The starting design is an 86-residue minibinder that rests mainly on its second and fourth helices against a HIT domain-containing protein from Lactobacillaceae. The structures are models, so read every effect on binding as a prediction.

Target sequence: MCIFCQIIKKEISSRKIWEDKQTLVILDTAQDMNYHLLVLPKKHIANIMECNDETLSHLTKVIRSLAQTFLNQGFAGINLLNANGKTAGQSVEHLHFHLLLRQANDGINAWPKLPGSTISLDETYANLKINDRDVR

Starting binder: GAAAIAESLALVDRVERTFRENKAELGLDSPDAQSLLGYFILVLREVAEKGRDPAELLKAMEEYAEKNPGISIADLIQEIMEQAAQ

This is the structural model for those sequences.
């Protein structure tokens, strides 16, 4: 049972910001910035690719409502981060979104500098082939 | 007793400081890895507050790492947390 499932079952303590039948919103305990939240489904879903339409729609609606609420409270911006797979930096295999409530001049860089591409746009385009059926 | 709990909490504080001060070297820089670390430290602290010895989880972690060379610290933490839930 992953750590988020343990939190959902109240086997690990958390500070709950919001909860409904499908969703849990808690504080992150990283203490890496002011106002770092986690939004996650209560059902154990490993990543976004395994998430069904109903759950994905509900999660994004909750995220949108929270973002609107916090901006109305005076926060200056919102970052939404989600990693899927270990290579992308996913450490817990339970779908979750980091919700970062930004304040003016908070010193946070949520967009790290990327090293640049080693292949051309033409090569990238030629290597990526998507059919209409592949996106549902 | 109270002295044992205080000693255990001091251990947890040292563990937290070590991981956070060395996060880049330990591969714990990402937001996800920091979330995992934060909840690991919370569990260790709760174990200590309940009068149990957090060193038992840390020892299990070391033993697992010895049997699984090359395991990332994040995977190691997650494995130990999952075993503790059993």
């Amino acid at each position: 049972m992953c750590i988020f499932c343990q939190i959902i079952k109240k086997e690990i303590s958390s500070r709950k910001i919001w909860e409904d039948k499908q969703t849990l919103v808690i504080l992150d305990t990283a203490q890496d910035m002011n106002y770092h939240l986690l939004v996650l489904p209560k059902k154990h879903i490993a990543n976004i690719m395994e998430c069904n339409d109903e759950t994905l729609s509900h999660l994004t609606k909750v995220i949108r409502s929270l973002a609107q609420t916090f901006l109305n409270q005076g926060f200056a911006g919102i970052n939404l981060l989600n990693a899927n797979g270990k290579t992308a930096g996913q450490s817990v295999e339970h779908l979750h979104f980091h919700l970062l409530l930004r304040q003016a001049n908070d010193g946070i860089n949520a967009w790290p500098k990327l090293p640049g591409s080693t292949i051309s746009l033409d090569e990238t385009y030629a290597n990526l082939k998507i059919n209409d059926r592949d996106v549902r | 007793g109270a002295a044992a709990i205080a000693e255990s909490l001091a251990l947890v504080d040292r563990v937290e400081r070590t991981f956070r001060e060395n996060k880049a070297e330990l591969g714990l820089d990402s937001p996800d890895a920091q979330s995992l670390l934060g909840y690991f430290i919370l569990v260790l602290r709760e174990v200590a507050e309940k009068g149990r010895d957090p060193a038992e989880l840390l020892k299990a972690m070391e033993e697992y790492a010895e049997k699984n060379p090359g395991i990332s610290i994040a995977d190691l933490i997650q494995e130990i947390m999952e075993q503790a839930a059993q």

Binder helix 2 runs past target I3, I7 and I12 and hydrogen-bonds to the loops holding target T29 and S91. Helix 4 lies against the target's N-terminal end. Each design mutates the parent sequence, the best binder so far.

## Design 1: E46Y

Problem: Binder E46, in helix 2, hydrogen-bonds to target S13. Can tyrosine stand in?

Solution: The predicted loss is large, and the model cannot place the binder reliably. A bulky ring probably cannot reproduce the carboxylate's bond.

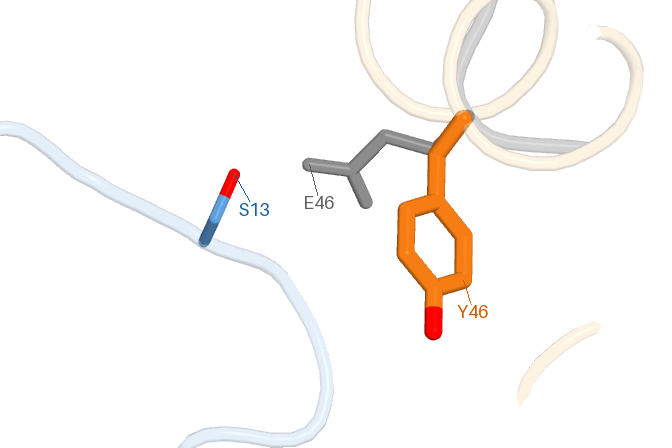
E46Y beside target S13, with the old side chain gray, the new one orange and target residues blue. Dashes in these pictures mark polar contacts in a single prediction; only those that persist from model to model count as bonds in the text.

## Design 2: L36E and Y39E

Problem: In helix 2, L36 packs on target I3 and V92. Y39 touches target I7, I12 and T29 and hydrogen-bonds to L27 and T29. What if both become glutamate?

Solution: Predicted binding is far weaker, with no dependable pose. Burying charges against hydrophobic side chains is likely costly, though either mutation could be responsible.

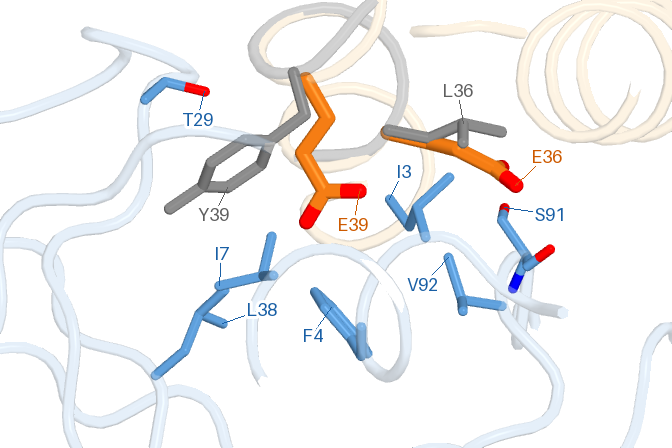
L36E and Y39E, laid onto the earlier pose, near target I3, I7, T29 and V92.

## Design 3: A74S and E82I

Problem: In helix 4, A74 grazes target S91 and E82 rests on target M1 and C2. What do serine and isoleucine change?

Solution: Predicted binding holds steady, and the parent stays. S74 still only grazes, while I82's backbone bonds to target Q6. Binder Q78 gains packing and L36 and Y39 lose some, perhaps evening out.

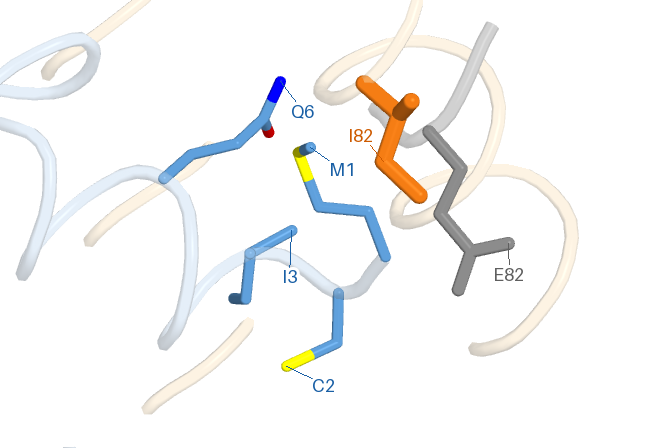
E82I near target M1, C2, I3 and Q6.

## Design 4: E46K

Problem: What happens if E46, the partner of target S13, reverses its charge?

Solution: The result is a predicted loss. Lysine hardly reaches S13 and, unlike glutamate, cannot accept a hydrogen bond from its hydroxyl, which may explain the drop.

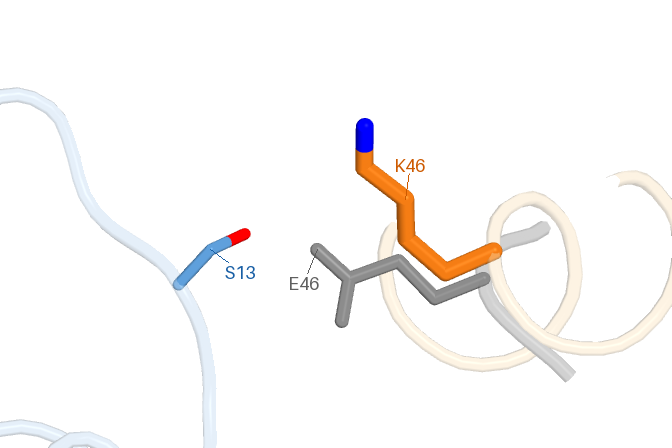
E46K beside target S13.

## Design 5: L36V and M81L

Problem: L36 packs on target I3 and V92. M81, in helix 4, also touches I3, and its backbone bonds to target Q6. How do valine and leucine fare?

Solution: They bring a predicted gain and become part of the parent sequence. Both touch I3, and binder Q78 now packs on target V92. Other contacts drop away, so neither the reason nor each mutation's share is clear.

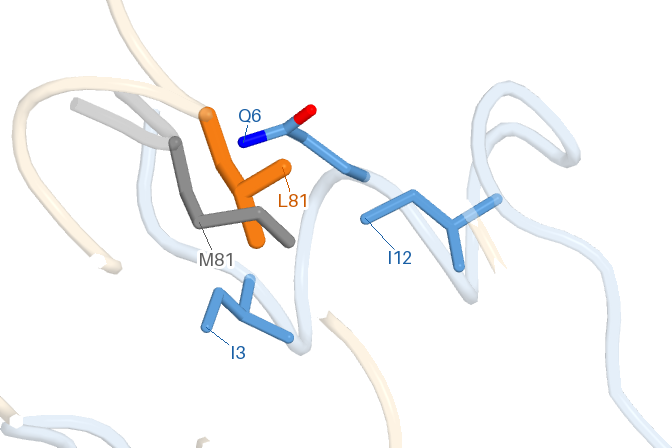
M81L near target I3, Q6 and I12.

## Design 6: A65G

Problem: A65, in helix 3, has no lasting contact with the target. Does its methyl group matter?

Solution: Predicted binding is essentially unchanged, so alanine stays. Glycine makes no steady contact either.

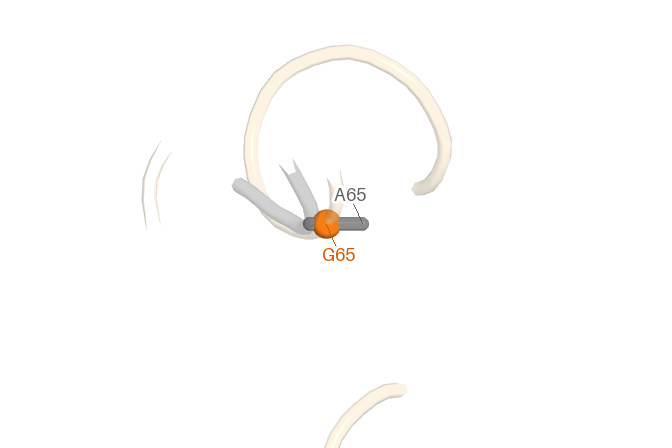
A65G, with no target residue close enough to draw.

## Design 7: R20M and Y39L

Problem: R20, in helix 1, bonds to the backbone of target A30. Y39 packs on target I3, I7 and T29 and bonds to L27 and T29. Can methionine and leucine replace them?

Solution: Predicted binding is about level, and the parent stands. M20 makes no steady contact, while L39 packs on target I3, F4 and I7 and keeps the backbone bond to T29. Hydrophobic packing may offset the two lost hydrogen bonds.

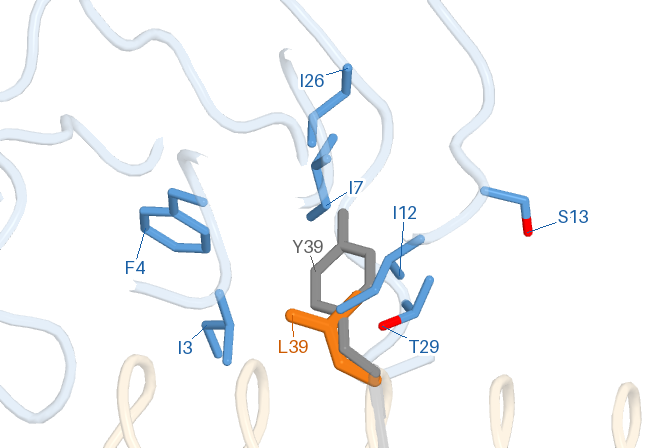
Y39L among target I3, F4, I7 and T29.

## Design 8: D32H

Problem: Binder D32, in helix 2, packs on target Q90 and S91 and hydrogen-bonds to the S91 backbone, H96 and H98. Does histidine fit?

Solution: Predicted binding falls sharply, and no trustworthy pose emerges. A compact carboxylate probably suits this cluster of hydrogen-bond donors better than a ring does.

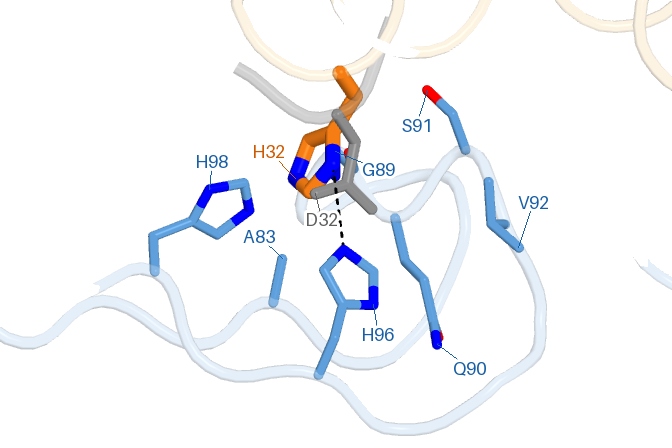
D32H near target Q90, S91, H96 and H98.

## Design 9: G38N

Problem: The backbone of G38, in helix 2, bonds to target T29. What does adding a side chain do?

Solution: It causes a large predicted loss. N38 packs on T29 and bonds to its backbone, but binder R20 and Y39 lose their bonds to target A30 and L27. The extra bulk may disturb the helix's close seating.

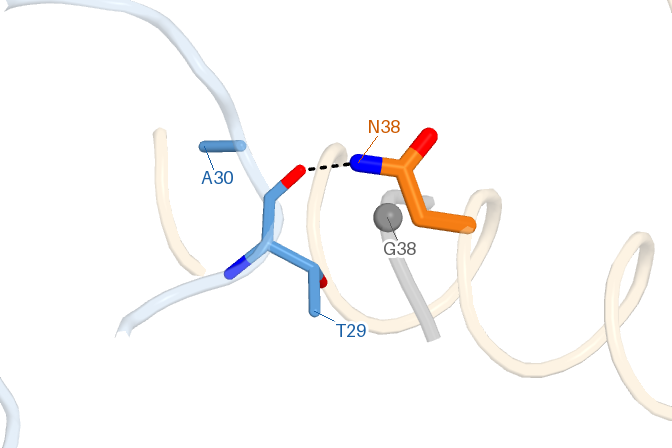
G38N beside target T29 and A30.

## Design 10: D32L and Q34L

Problem: Binder D32 bonds to target S91, H96 and H98, while nearby Q34 brushes target A30 and D32. Can both be leucine?

Solution: Predicted binding is much weaker, and the placement is uncertain. Leucine cannot make aspartate's side-chain bonds, the likeliest cause, although Q34L may contribute.

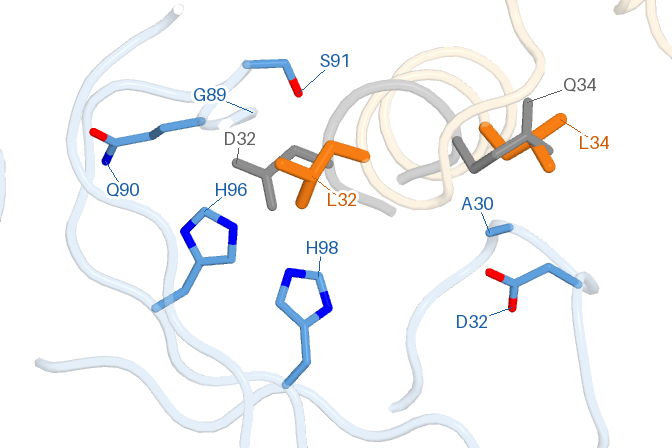
D32L and Q34L near target A30, S91, H96 and H98.

## Design 11: E82R and A85F

Problem: At the end of helix 4, E82 touches target M1 and A85 touches target Q6. What do arginine and phenylalanine bring?

Solution: Predicted binding is stronger, and both join the parent sequence. R82 only skims target M1 and Q6, while F85 packs on target E11 and I12. The ring's added coverage is a plausible cause, but it is not tested alone.

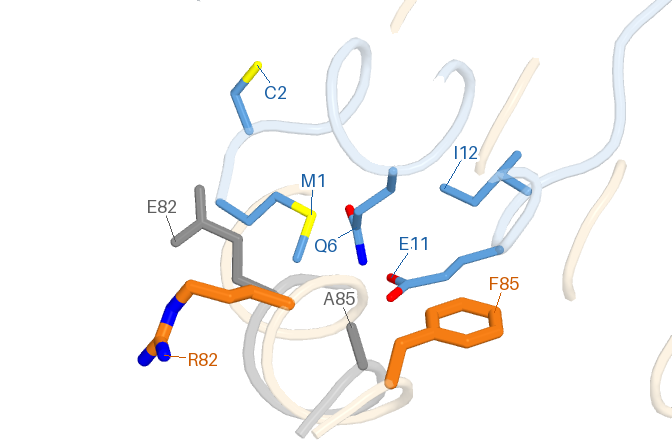
E82R and A85F near target M1, Q6, E11 and I12.

## Design 12: Y39F

Problem: Y39 packs on target I3, I7 and T29 and bonds to L27 and T29. What is its hydroxyl worth?

Solution: Removing it gives a predicted gain, so F39 carries forward. The L27 bond goes, but the packing and T29 backbone bond remain, and the ring also meets target L38. This hydrophobic pocket seems to prefer a nonpolar tip.

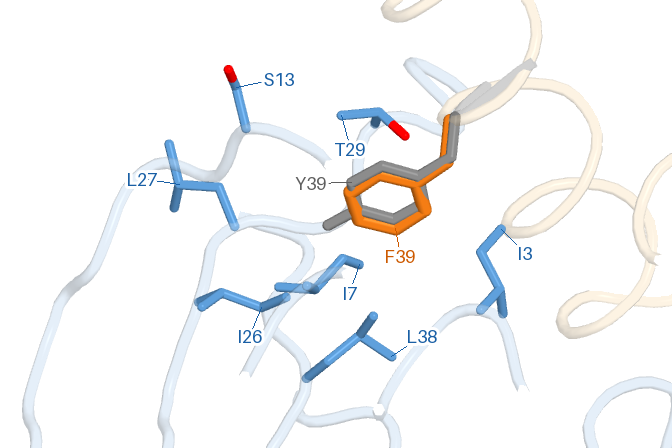
Y39F among target I3, I7, L27, T29 and L38.

## Design 13: L81Y and F85L

Problem: L81 packs on target I3, with a backbone bond to Q6, and F85 covers target E11 and I12. Can the ring move to position 81?

Solution: A large predicted loss follows. Y81 reaches target I3 and I12 but loses the Q6 bond, and L85 touches only Q6. Crowding at 81, lost coverage at 85 or both could be responsible.

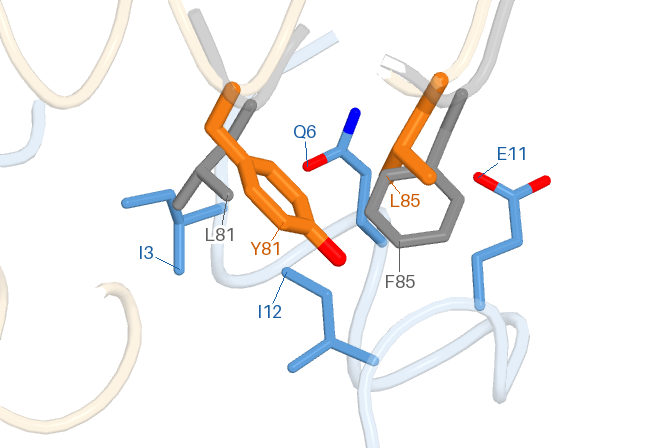
L81Y and F85L near target I3, Q6, E11 and I12.

## Design 14: V36H

Problem: V36 now lies only lightly against target I3, S91 and V92. How does a larger, polar residue do?

Solution: Predicted binding is far weaker, even though H36 packs on target I3 and V92 and bonds to S91. Binder Q78 loses its own bond to S91. Burying a polar ring may cost more than the new contacts return.

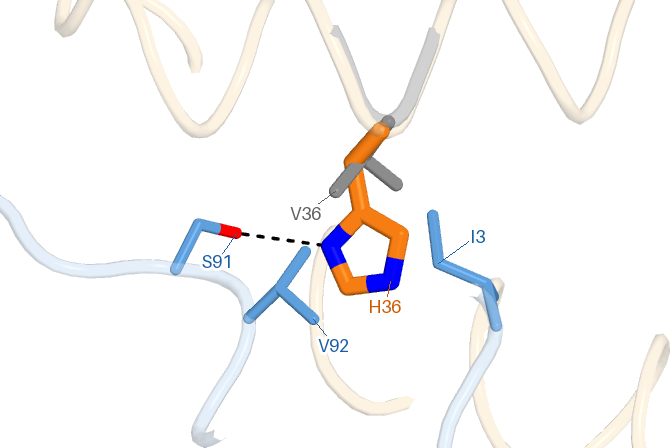
V36H near target I3, S91 and V92.

## Design 15: L81T and F85R

Problem: L81 rests on target I3, and F85 on target E11 and I12. Will polar residues serve?

Solution: This pair gives a predicted loss. T81 still touches I3, but R85 finds no steady partner, even in E11, and binder F39 loses contact with I3. Reduced hydrophobic coverage is the likely reason.

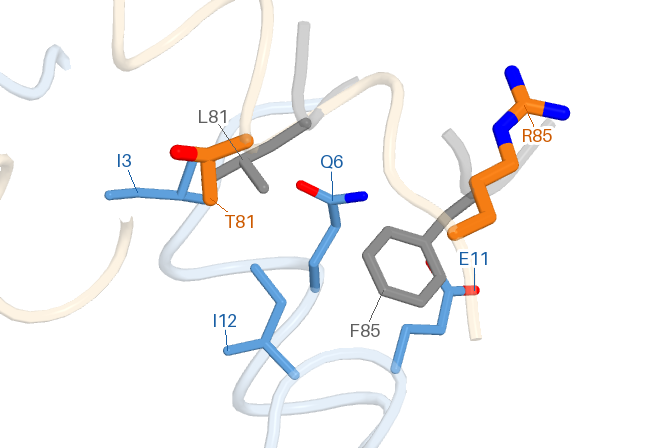
L81T and F85R near target I3, Q6, E11 and I12.

## Design 16: R82H

Problem: R82 makes only glancing contact with target M1 and Q6. Does histidine make a difference?

Solution: Predicted binding hardly moves, so arginine stays. H82 packs on M1 and bonds to its backbone, but contacts with a probably flexible chain end may be worth little.

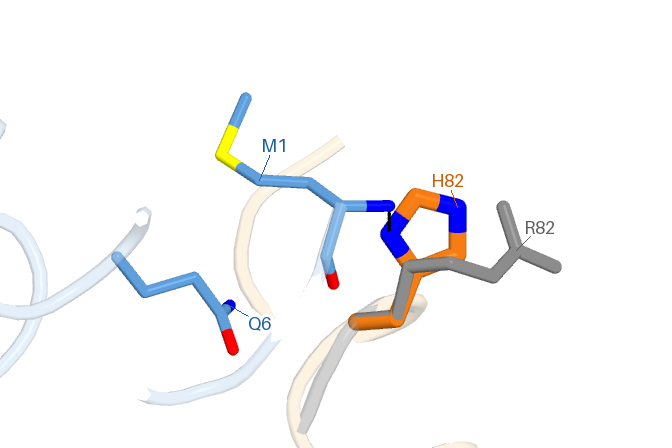
R82H near target M1 and Q6.

## Design 17: D32E and V36S

Problem: Binder D32 bonds to target S91, H96 and H98, and V36 brushes target I3, S91 and V92. What about a longer acid and a small polar neighbor?

Solution: The predicted loss is large. E32 keeps all three bonding partners and S36 only grazes S91, while binder L42, V43 and Q78 lose contacts. The longer acid may shift the helix, or serine may leave hydrophobic surface uncovered.

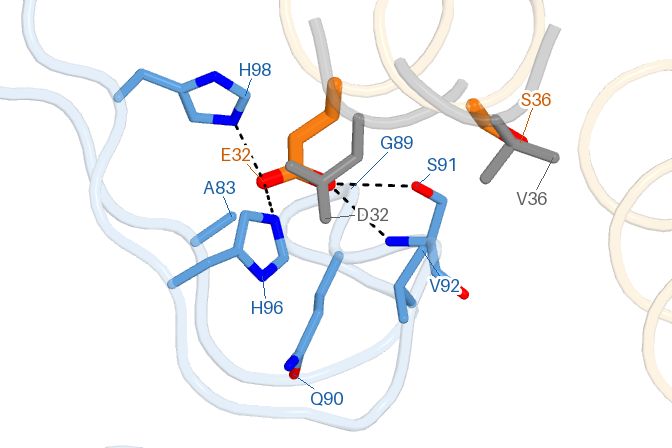
D32E and V36S near target S91, V92, H96 and H98.

## What the target wants

The best binder is design 12, carrying L36V, Y39F, M81L, E82R and A85F. Its modeled interface is confident, and its predicted binding is far stronger than the starting design's.

Final binder: GAAAIAESLALVDRVERTFRENKAELGLDSPDAQSVLGFFILVLREVAEKGRDPAELLKAMEEYAEKNPGISIADLIQEILRQAFQ

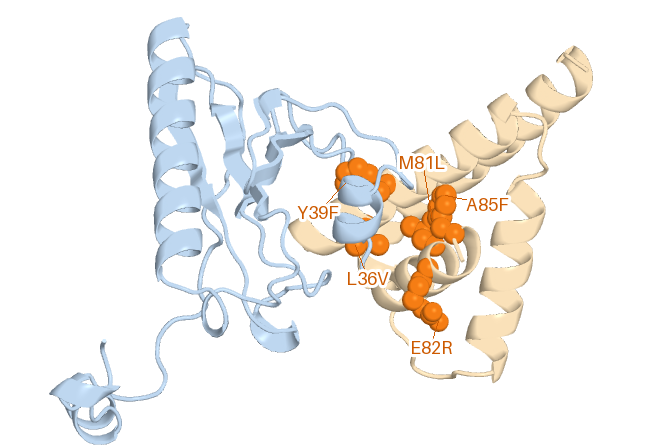
The final complex, with the target pale blue, the binder pale orange and the side chains changed from the start as orange spheres.

The predictions favor hydrophobic coverage of target I3, I7 and I12, with phenylalanine at binder position 39 and, on evidence from paired mutations, valine at 36, leucine at 81 and phenylalanine at 85. Around that patch, they favor aspartate at 32 for target S91, H96 and H98, glutamate at 46 for target S13, and glycine at 38 against target T29. Binder S35, D75 and Q78 add polar contacts with target D28, K86 and S91, but their importance is untested.

Binder positions 65, 74 and 82 appear tolerant. The models argue against replacing D32 or E46, adding bulk at 38, or putting charged or polar side chains on the hydrophobic patch, even when they form new contacts.